User: Which surface of the putative DNA ligase from Caudoviricetes does this antibody Fv cover?

Target: MSVTIVSVYLKTESGDGYLFTYDRVESVDEFVELVEKDLGDELAYVYSIDLNAMYTRTETYEYADALQKRINEMADDE

Starting design: VH: EVQLVQSGAEVKKPGESLKISCKGSGYTSTRLIIGWVRQMPGKGLEWMGIILFDNSKTRYSPSFQGQVTISADKSITTAYLQWSSLKASDTAMYYCARVKYKDLVPFLDLWGQGTLVTVSS VL: DIVMTQTPLSSPVTLGQPASISCRSSQSLVNFFGNRLLSWLQQRPGQPPRLLIYEASTRASGVPDRFSGSGAGTDFTLKISRVEAEDVGVYYCMQTDDHPRTFGGGTKVEIK

Backbone model:
């Protein structure tokens, strides 16, 4: 069970800023999937993550780190 | 062995158009990001803008917005910098560079050899 | 735009002696993860720029260990522990924290 409000602000190289809010995020993997679904291919060009969540500082960095890893995977050219 | 090879030096008159190129070799990826940097004679470096090859989106430094056009042809891994009407103040060396990221840290690890553009009457 | 102020403008150095170059930014260059978004570039005479240091202190591939970067927040330093003839050129700091990217004015290192 998780009742969380996650607010993430993402800046991309194309100049757009994206603000997403998610409720009831149950896992790091779910968070990454939600962001990728909403941002699509632009996720590969994110250069700034600012995450605010109702988590401990450690948990907040775990979510941000998972998103960063997905961005790295998408940005790596092979 | 990855390289960025730029087109040769140009001598132009004010009002003429120009398109210079930056070709990548040794790549297979379409997620290339190329930035353009100007260096006026005897001066420092100035960021002009970038292009994302995957989707052809560009982002210009405000002082260059509307002054130049950045474009790409990803089928030949080539970025372009283009003027519709050159001015004498466009006389400079122009570099392209690859922007890479690791853990959201950008770095310009690969640079072209430069293209000297001279605009004079 | 983030203003990058670089000193000194010129650094004449005796071969084998150290050199130190300072770079100050108009705002902190740290991201959410604590990474420092500051790079150092070397431009030898007649050559394109070359990446020396990224993330303030990480040497790029092939860069000799006599080059080191340090600093945090708004104050950054590039050091060359023992200057060699091949180190002659202009050195630039570059912030990669925000767009547009901006450079310091450059520091010319030369042998006296």
């Amino acid at each position: 069970m998780s009742v969380t409000i996650v607010s993430v602000y993402l800046k991309t190289e194309s100049g757009d800023g994206y603000l997403f809010t998610y409720d009831r995020v149950e896992s790091v993997d779910e968070f990454v999937e939600l962001v990728e679904k909403d941002l699509g291919d632009e996720l590969a060009y994110v250069y700034s993550i600012d995450l605010n969540a109702m988590y401990t500082r450690t948990e907040t960095y775990e979510y941000a780190d998972a998103l960063q890893k997905r961005i790295n995977e998408m940005a790596d050219d092979e | 062995e990855v390289q960025l090879v730029q087109s040769g030096a140009e001598v132009k008159k004010p009002g003429e158009s120009l398109k210079i190129s930056c070709k990548g070799s040794g790549y297979t990826s379409t997620r290339l990001i190329i930035g353009w940097v100007r260096q006026m004679p005897g001066k420092g470096l100035e960021w002009m803008g970038i292009i994302l090859f995957d989707n052809s989106k560009t982002r210009y430094s405000p002082s260059f917005q509307g002054q130049v056009t950045i474009s790409a042809d990803k089928s030949i891994t080539t970025a372009y910098l283009q003027w519709s009407s050159l001015k004498a103040s466009d006389t400079a060396m122009y570099y392209c560079a690859r922007v890479k990221y690791k853990d959201l840290v950008p770095f310009l690890d690969l640079w072209g050899q430069g293209t000297l553009v001279t605009v004079s009457s | 735009d983030i203003v990058m102020t670089q000193t000194p403008l010129s650094s004449p150095v005796t071969l084998g002696q150290p050199a130190s170059i300072s770079c100050r930014s108009s705002q902190s260059l740290v991201n959410f993860f604590g990474n420092r978004l500051l790079s150092w570039l070397q431009q030898r005479p007649g050559q394109p720029p070359r990446l020396l240091i990224y993330e303030a202190s990480t040497r790029a591939s092939g860069v000799p260990d006599r080059f080191s970067g340090s600093g945090a927040g708004t104050d950054f330093t590039l050091k060359i522990s023992r200057v060699e003839a091949e180190d002659v050129g202009v050195y630039y700091c570059m912030q990669t924290d925000d767009h547009p990217r901006t450079f310091g004015g450059g520091t010319k290192v030369e042998i006296k």

Advisor: It covers a loop carrying target E13 and S14, a stretch from E42 through Y45 and Y47 to L51, and a helix running from Y61 past N72. The surface mixes acidic side chains with aromatic and aliphatic ones. Numbering is sequential along each chain, not an antibody scheme. Every structure and effect on binding here comes from computation, not experiment.

User: Are heavy-chain I50->V and L52->K gain-of-affinity substitutions?

Advisor: No, together they sharply reduce predicted affinity. Originally both residues rest against target E13, and heavy-chain L52 also meets target S14 and Y45. The mutant has no reliable modelled placement, so its contacts are unknown. Shrinking one hydrophobic side chain and charging the other may spoil that fit.

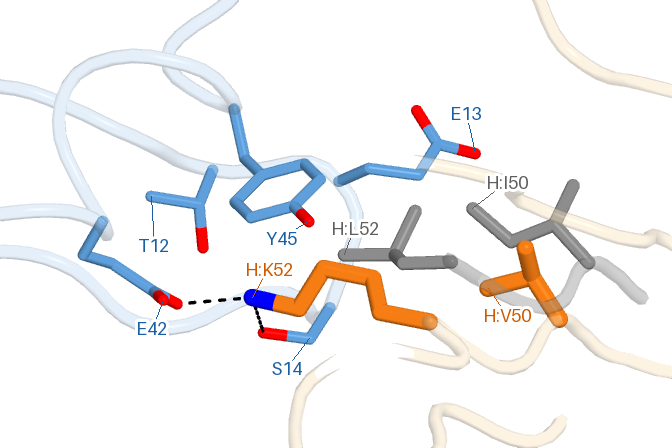
Heavy-chain I50->V and L52->K near target E13, S14 and Y45, with old side chains gray, new ones orange and target residues blue. Dashes in these pictures mark polar contacts in a single prediction; the description keeps to bonds found in a majority of the models.

User: Do light-chain F32->Y and F33->Y make the binder stickier?

Advisor: No, it is predicted to be far less sticky. Light-chain F32 lies against target I49, D50, L51, Y61 and A64, while light-chain F33 covers target I49, A64 and Q68. No trustworthy complex emerges with the tyrosines. Their added hydroxyls may be hard to accommodate in this largely nonpolar patch between strand and helix.

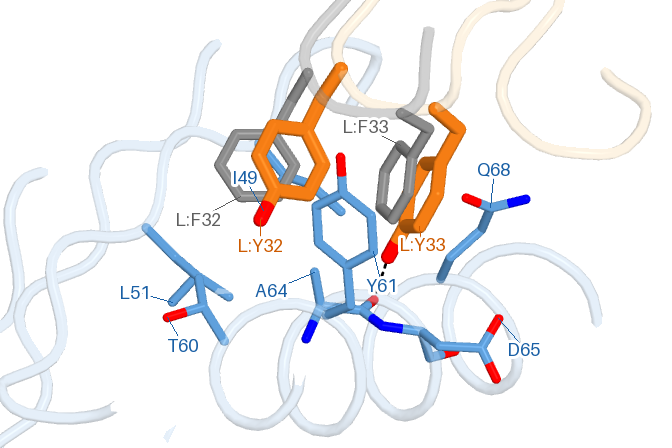
Light-chain F32->Y and F33->Y near target I49, Y61, A64 and Q68.

User: Does heavy-chain L104->N with light-chain H99->Q weaken or strengthen the association?

Advisor: It greatly weakens the computed association. Heavy-chain L104 contacts target I49, Q68 and I71, and light-chain H99 hydrogen-bonds to target E13 and touches target Y47. The mutant's orientation is uncertain. Polar asparagine would be a poor replacement for leucine against isoleucines, though either substitution could be responsible.

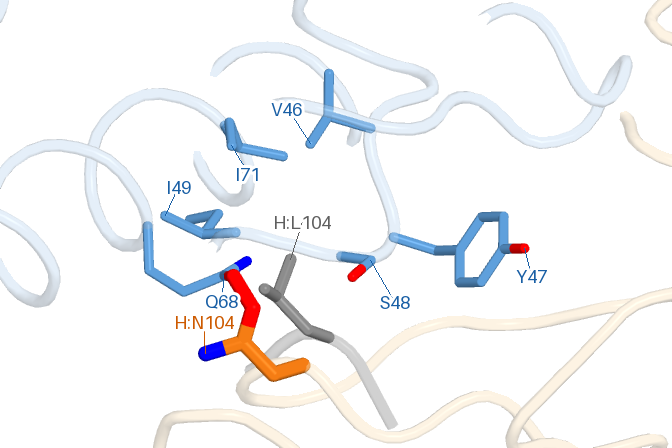
Heavy-chain L104->N near target I49, Q68 and I71.

User: Does affinity rise with heavy-chain D103->H and light-chain F32->H?

Advisor: No, predicted affinity falls. Heavy-chain D103 hydrogen-bonds to target N72 and leans on target Q68, while light-chain F32 occupies the nonpolar patch. The histidines cannot be placed with confidence. A smaller, more polar ring may cover that patch less well, and losing the aspartate may also matter.

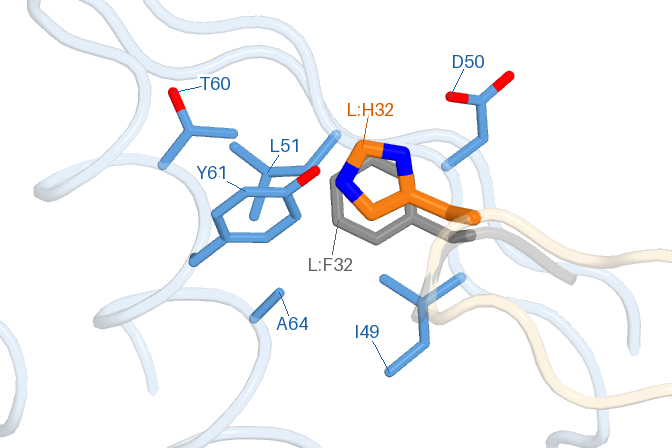
Light-chain F32->H near target I49, L51 and Y61.

User: Is the binder stickier with light-chain H99->P alone?

Advisor: No, it is modelled as about equally sticky. Proline keeps the contact with target Y47 but loses the hydrogen bond to target E13. Elsewhere, heavy-chain N55 gains a hydrogen bond to target E42, and heavy-chain K100 a salt bridge to target E78, which may compensate. The starting design remains the current lead.

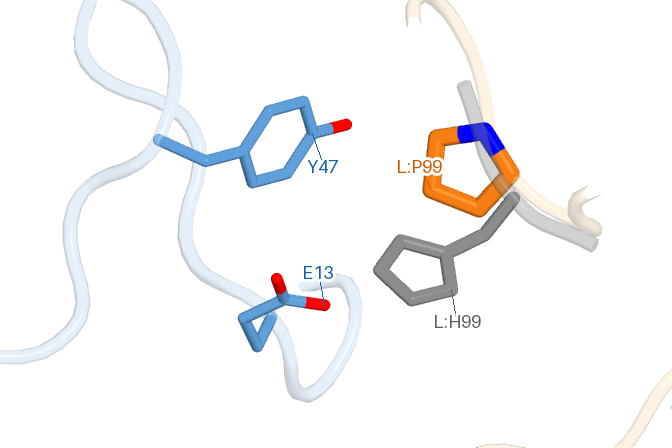
Light-chain H99->P near target E13 and Y47.

User: Does heavy-chain Y101->R with light-chain H99->Y weaken or strengthen the association?

Advisor: It strengthens the predicted association, and this mutant becomes the current lead. Heavy-chain Y101 hydrogen-bonds to target E13 and lies against target Y47. The arginine still touches E13 but bonds to the target backbone at A44 and V46, while its own backbone bonds to target D77. A long, positive hydrogen-bond donor plausibly suits this acidic surface. Light-chain Y99 loses the histidine's contacts and makes no consistent ones in this model, though its contribution cannot be separated.

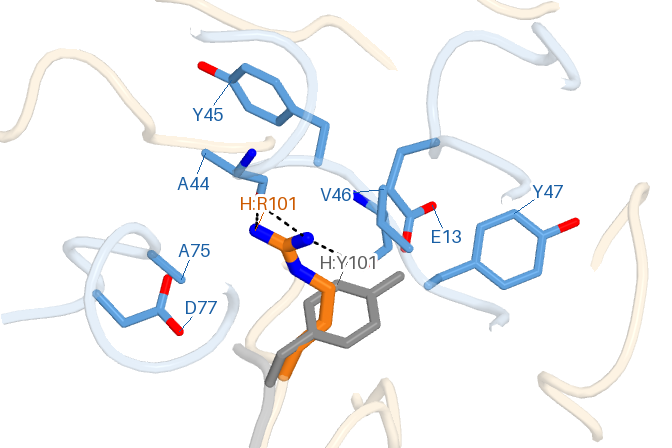
Heavy-chain Y101->R near target E13, A44, V46 and D77.

User: Is heavy-chain K57->Q a gain-of-affinity substitution?

Advisor: No, predicted affinity is essentially unchanged, so lysine stays. Glutamine gives up salt bridges to target D16 and E42, remains against target S14 and adds a hydrogen bond to it. Salt bridges near solvent often contribute little, which may explain the even trade.

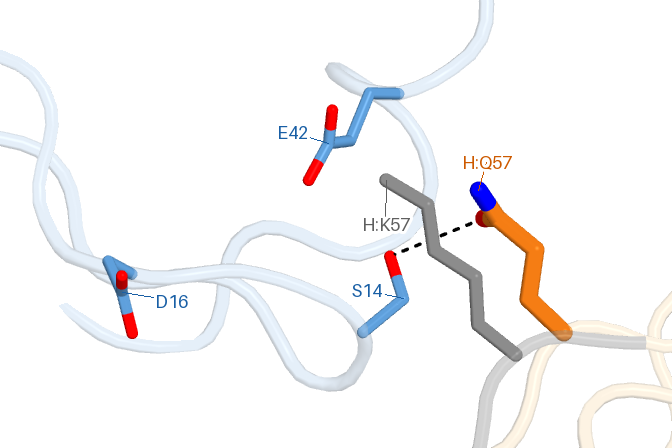
Heavy-chain K57->Q near target S14, D16 and E42.

User: Does heavy-chain V99->R make the binder stickier?

Advisor: Yes, it is predicted to be stickier, and the substitution joins the current lead. Valine only grazes target E13, whereas arginine reaches it and forms a salt bridge. Light-chain F33 also gains contact with target D65, although some contacts disappear, including heavy-chain L104 against target I71. As the only substitution, the arginine earns the credit, most likely by pairing with the glutamate's charge.

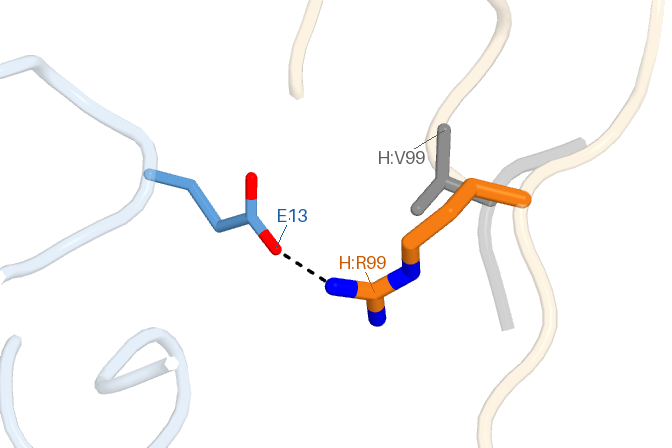
Heavy-chain V99->R near target E13.

User: Does heavy-chain D54->V with light-chain Y99->E weaken or strengthen the association?

Advisor: It severely weakens the modelled association. In the current lead, light-chain Y99 now hydrogen-bonds to target E13 and rests against both E13 and Y47. Glutamate trades these for contact with target G15 and brings negative charge near E13, probably unfavorably. Heavy-chain V54 meets target Y45 more fully than the aspartate does, while heavy-chain R59 loses its bond to the target T12 backbone.

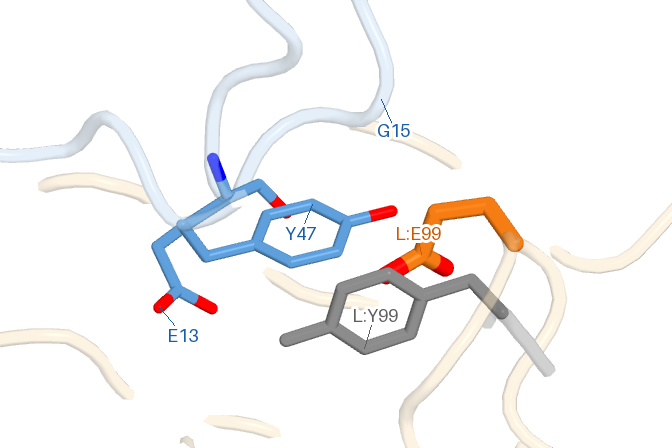
Light-chain Y99->E near target E13, G15 and Y47.

User: Do heavy-chain L52->R and R101->I give a gain in affinity?

Advisor: No, they lower predicted affinity. Heavy-chain L52 touches target E13 and Y45; arginine there keeps Y45, hydrogen-bonds to target S14 and pairs with target E42. However, heavy-chain K57 loses its own bridge to E42, so that gain may be only an exchange. Heavy-chain I101 contacts target Y47, but its side chain cannot replace the arginine's hydrogen bond to the target V46 backbone.

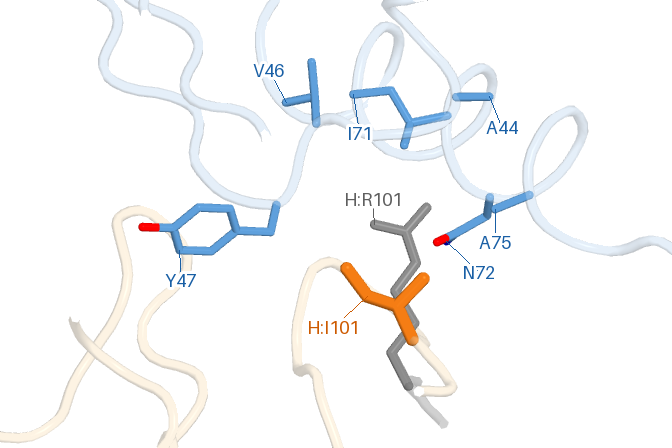
Heavy-chain R101->I near target V46 and Y47.

User: Do heavy-chain N55->H and R101->H make it stickier?

Advisor: No, it is expected to be less sticky. Heavy-chain N55 just brushes target E42 and Y45, and histidine there settles against Y45. Heavy-chain H101, though, scarcely reaches target V46, where arginine bonds to the backbone, and heavy-chain D103 slips off target Q68. Shorter and mostly neutral, histidine may lack the reach and charge to stand in for arginine.

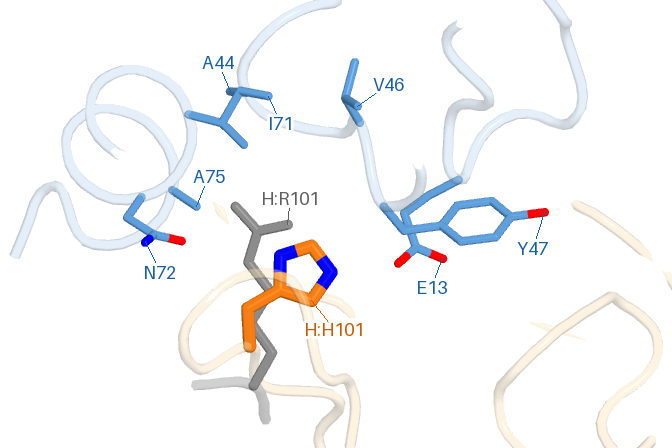
Heavy-chain R101->H near target A44, V46 and Y47.

User: On the current lead, does heavy-chain K57->Q weaken or strengthen the association?

Advisor: It does neither in the prediction, and lysine is kept. Glutamine preserves the contact with target S14 and drops the salt bridge to target E42, this time without a new hydrogen bond. That again suggests the charge at this position matters little.

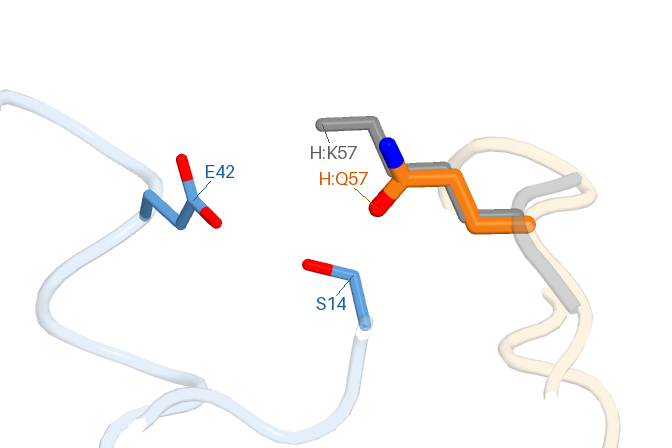
Heavy-chain K57->Q near target S14 and E42.

User: Are heavy-chain N55->W and light-chain F33->N gain-of-affinity substitutions?

Advisor: No, computed affinity drops steeply. Light-chain F33 spans target I49, A64, D65 and Q68, whereas heavy-chain N55 only skims target E42 and Y45. The mutant finds no dependable binding position. Removing the phenyl ring from its patch is a plausible cause, but the bulky tryptophan could also interfere.

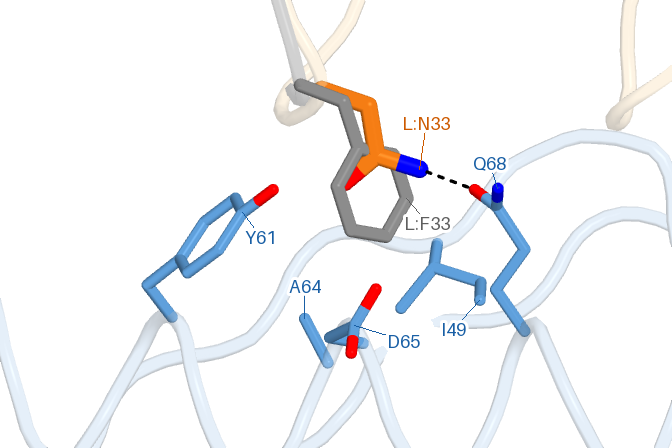
Light-chain F33->N near target I49, A64, D65 and Q68.

User: Does heavy-chain R98->K make the binder stickier?

Advisor: No, it is predicted to be about as sticky, so the current lead stands. Arginine forms a salt bridge with target E78, while lysine has no persistent target contact. E78 ends the target chain and may be too mobile to offer much grip.

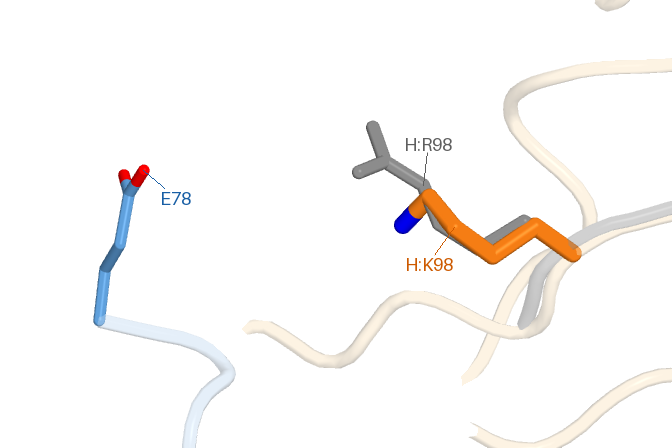
Heavy-chain R98->K near target E78.

User: Does heavy-chain N55->R with heavy-chain P106->Y weaken or strengthen the association?

Advisor: It strengthens the modelled association, and both substitutions enter the current lead. Where asparagine hardly reaches, heavy-chain R55 lies along target E42 and Y45 and forms a salt bridge with E42. Proline makes no lasting contact, but heavy-chain Y106 rests on target Y47 and hydrogen-bonds to the target V46 backbone. Heavy-chain R101 now engages target N72 and D77, and heavy-chain R31 shifts toward target D76. Both substitutions appear to fill underused positions, so neither gets sole credit.

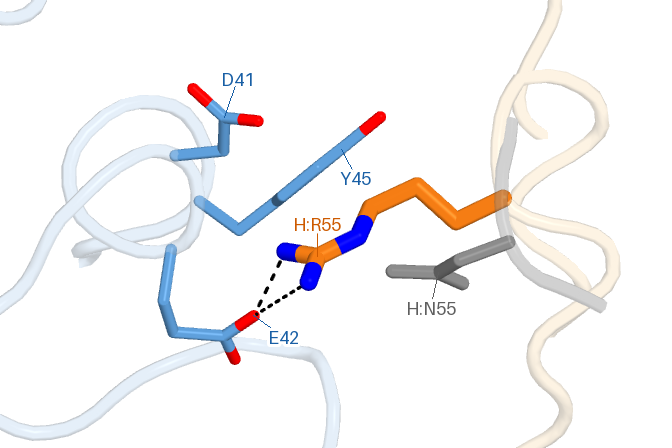
Heavy-chain N55->R near target D41, E42 and Y45.

User: Is there an affinity gain from heavy-chain D103->S and L104->Y?

Advisor: No, predicted affinity stays about level, and neither is kept. Heavy-chain D103 touches target Q68 and bonds to target N72; serine holds only N72, through its own backbone. Heavy-chain L104 contacts target Y47, I49 and Q68; tyrosine retains Q68 and adds a hydrogen bond to target D65. New polar contacts, including a bridge from heavy-chain R31 to target D41, may offset the lost packing.

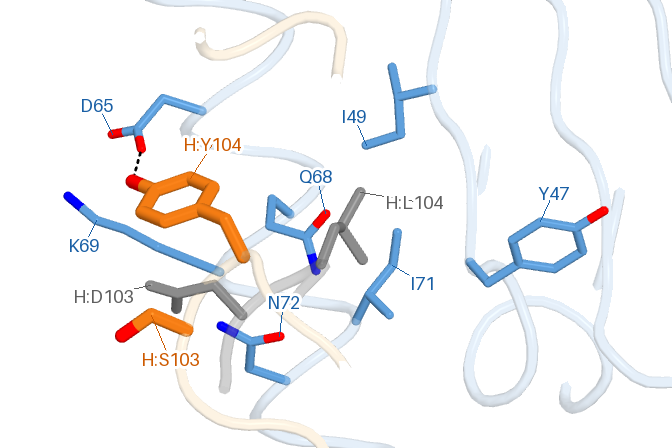
Heavy-chain D103->S and L104->Y near target I49, D65, Q68 and N72.

User: Do heavy-chain R101->Y and Y106->I make it stickier?

Advisor: No, it is predicted to be much less sticky. Heavy-chain R101 has a hydrogen bond to target N72 and a salt bridge to target D77, while tyrosine there merely rests on target A75. Heavy-chain I106 loses the tyrosine's hold on target V46 and Y47. Removing polar anchors at both positions probably explains the drop.

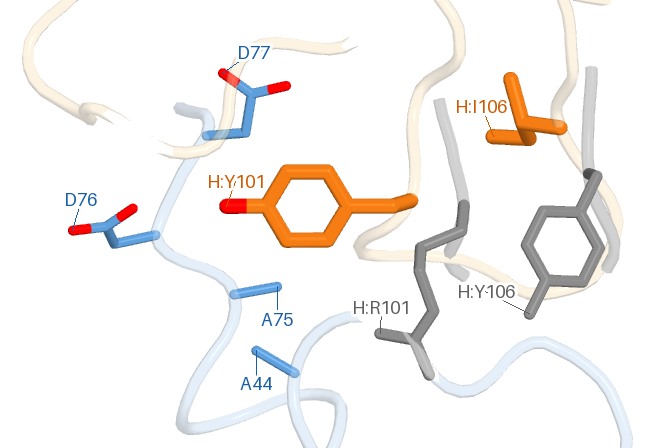
Heavy-chain R101->Y and Y106->I near target A75, D76 and D77, with the old binder laid onto the new pose.

User: Does heavy-chain R101->Y with heavy-chain Y106->F weaken or strengthen the association?

Advisor: It greatly weakens the predicted association. Heavy-chain Y101 again exchanges target N72 and D77 for A75. Heavy-chain F106 lacks the hydroxyl for bonding to the target V46 backbone, leaves target Y47 and only grazes target E13. Keeping a ring there does not rescue the pair, though the cost of each substitution remains unresolved.

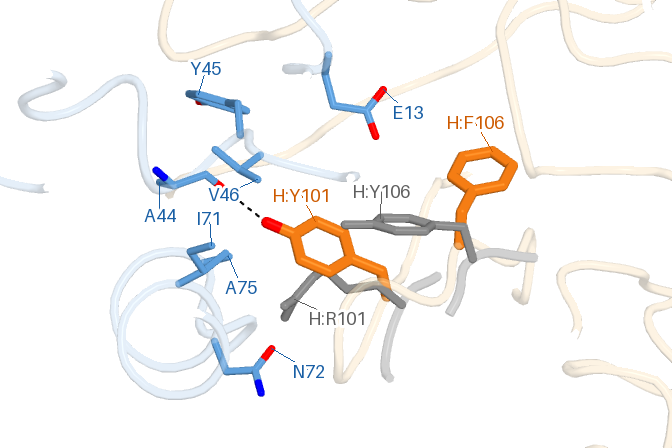
Heavy-chain R101->Y and Y106->F near target E13, V46, N72 and A75.

User: Which design comes out best, and what does this target want from a binder?

Advisor: The best carries heavy-chain N55->R, V99->R, Y101->R and P106->Y with light-chain H99->Y. It is predicted to bind far better than the start, with a confidently modelled interface.

Final design: VH: EVQLVQSGAEVKKPGESLKISCKGSGYTSTRLIIGWVRQMPGKGLEWMGIILFDRSKTRYSPSFQGQVTISADKSITTAYLQWSSLKASDTAMYYCARRKRKDLVYFLDLWGQGTLVTVSS VL: DIVMTQTPLSSPVTLGQPASISCRSSQSLVNFFGNRLLSWLQQRPGQPPRLLIYEASTRASGVPDRFSGSGAGTDFTLKISRVEAEDVGVYYCMQTDDYPRTFGGGTKVEIK

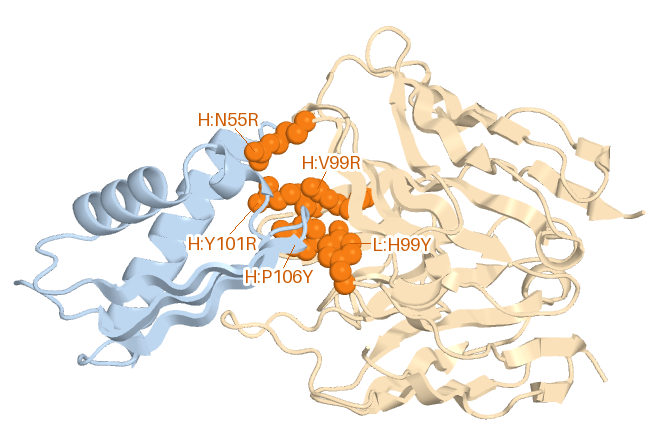
The whole final complex, with the target pale blue, the binder pale orange and side chains that differ from the start as orange spheres.

The predictions favor long, positive side chains that reach particular acids: heavy-chain R99 for target E13, heavy-chain R101 for target D77 and nearby N72, and heavy-chain R55 for target E42. Only the first is supported by a single substitution. Not every salt bridge counts, since those of heavy-chain K57 and R98 can go with little predicted effect.

Around target Y45 and Y47, they favor close packing supported by hydrogen bonds. Heavy-chain I33 and L52 cover target Y45, while heavy-chain Y106 and light-chain Y99 lie against target Y47 and bond to the target's V46 backbone and E13, respectively. The patch around target I49, Y61 and A64 appears best served by phenylalanines at light-chain 32 and 33. Beside it, heavy-chain 104 suits a bulky residue, either leucine or, alongside heavy-chain S103, tyrosine.

The predictions argue against making those phenylalanines more polar, placing an acid near target E13, charging heavy-chain 52, or giving up heavy-chain R101 and Y106. Each of these warnings rests on paired substitutions, so the blame on any one position is an inference.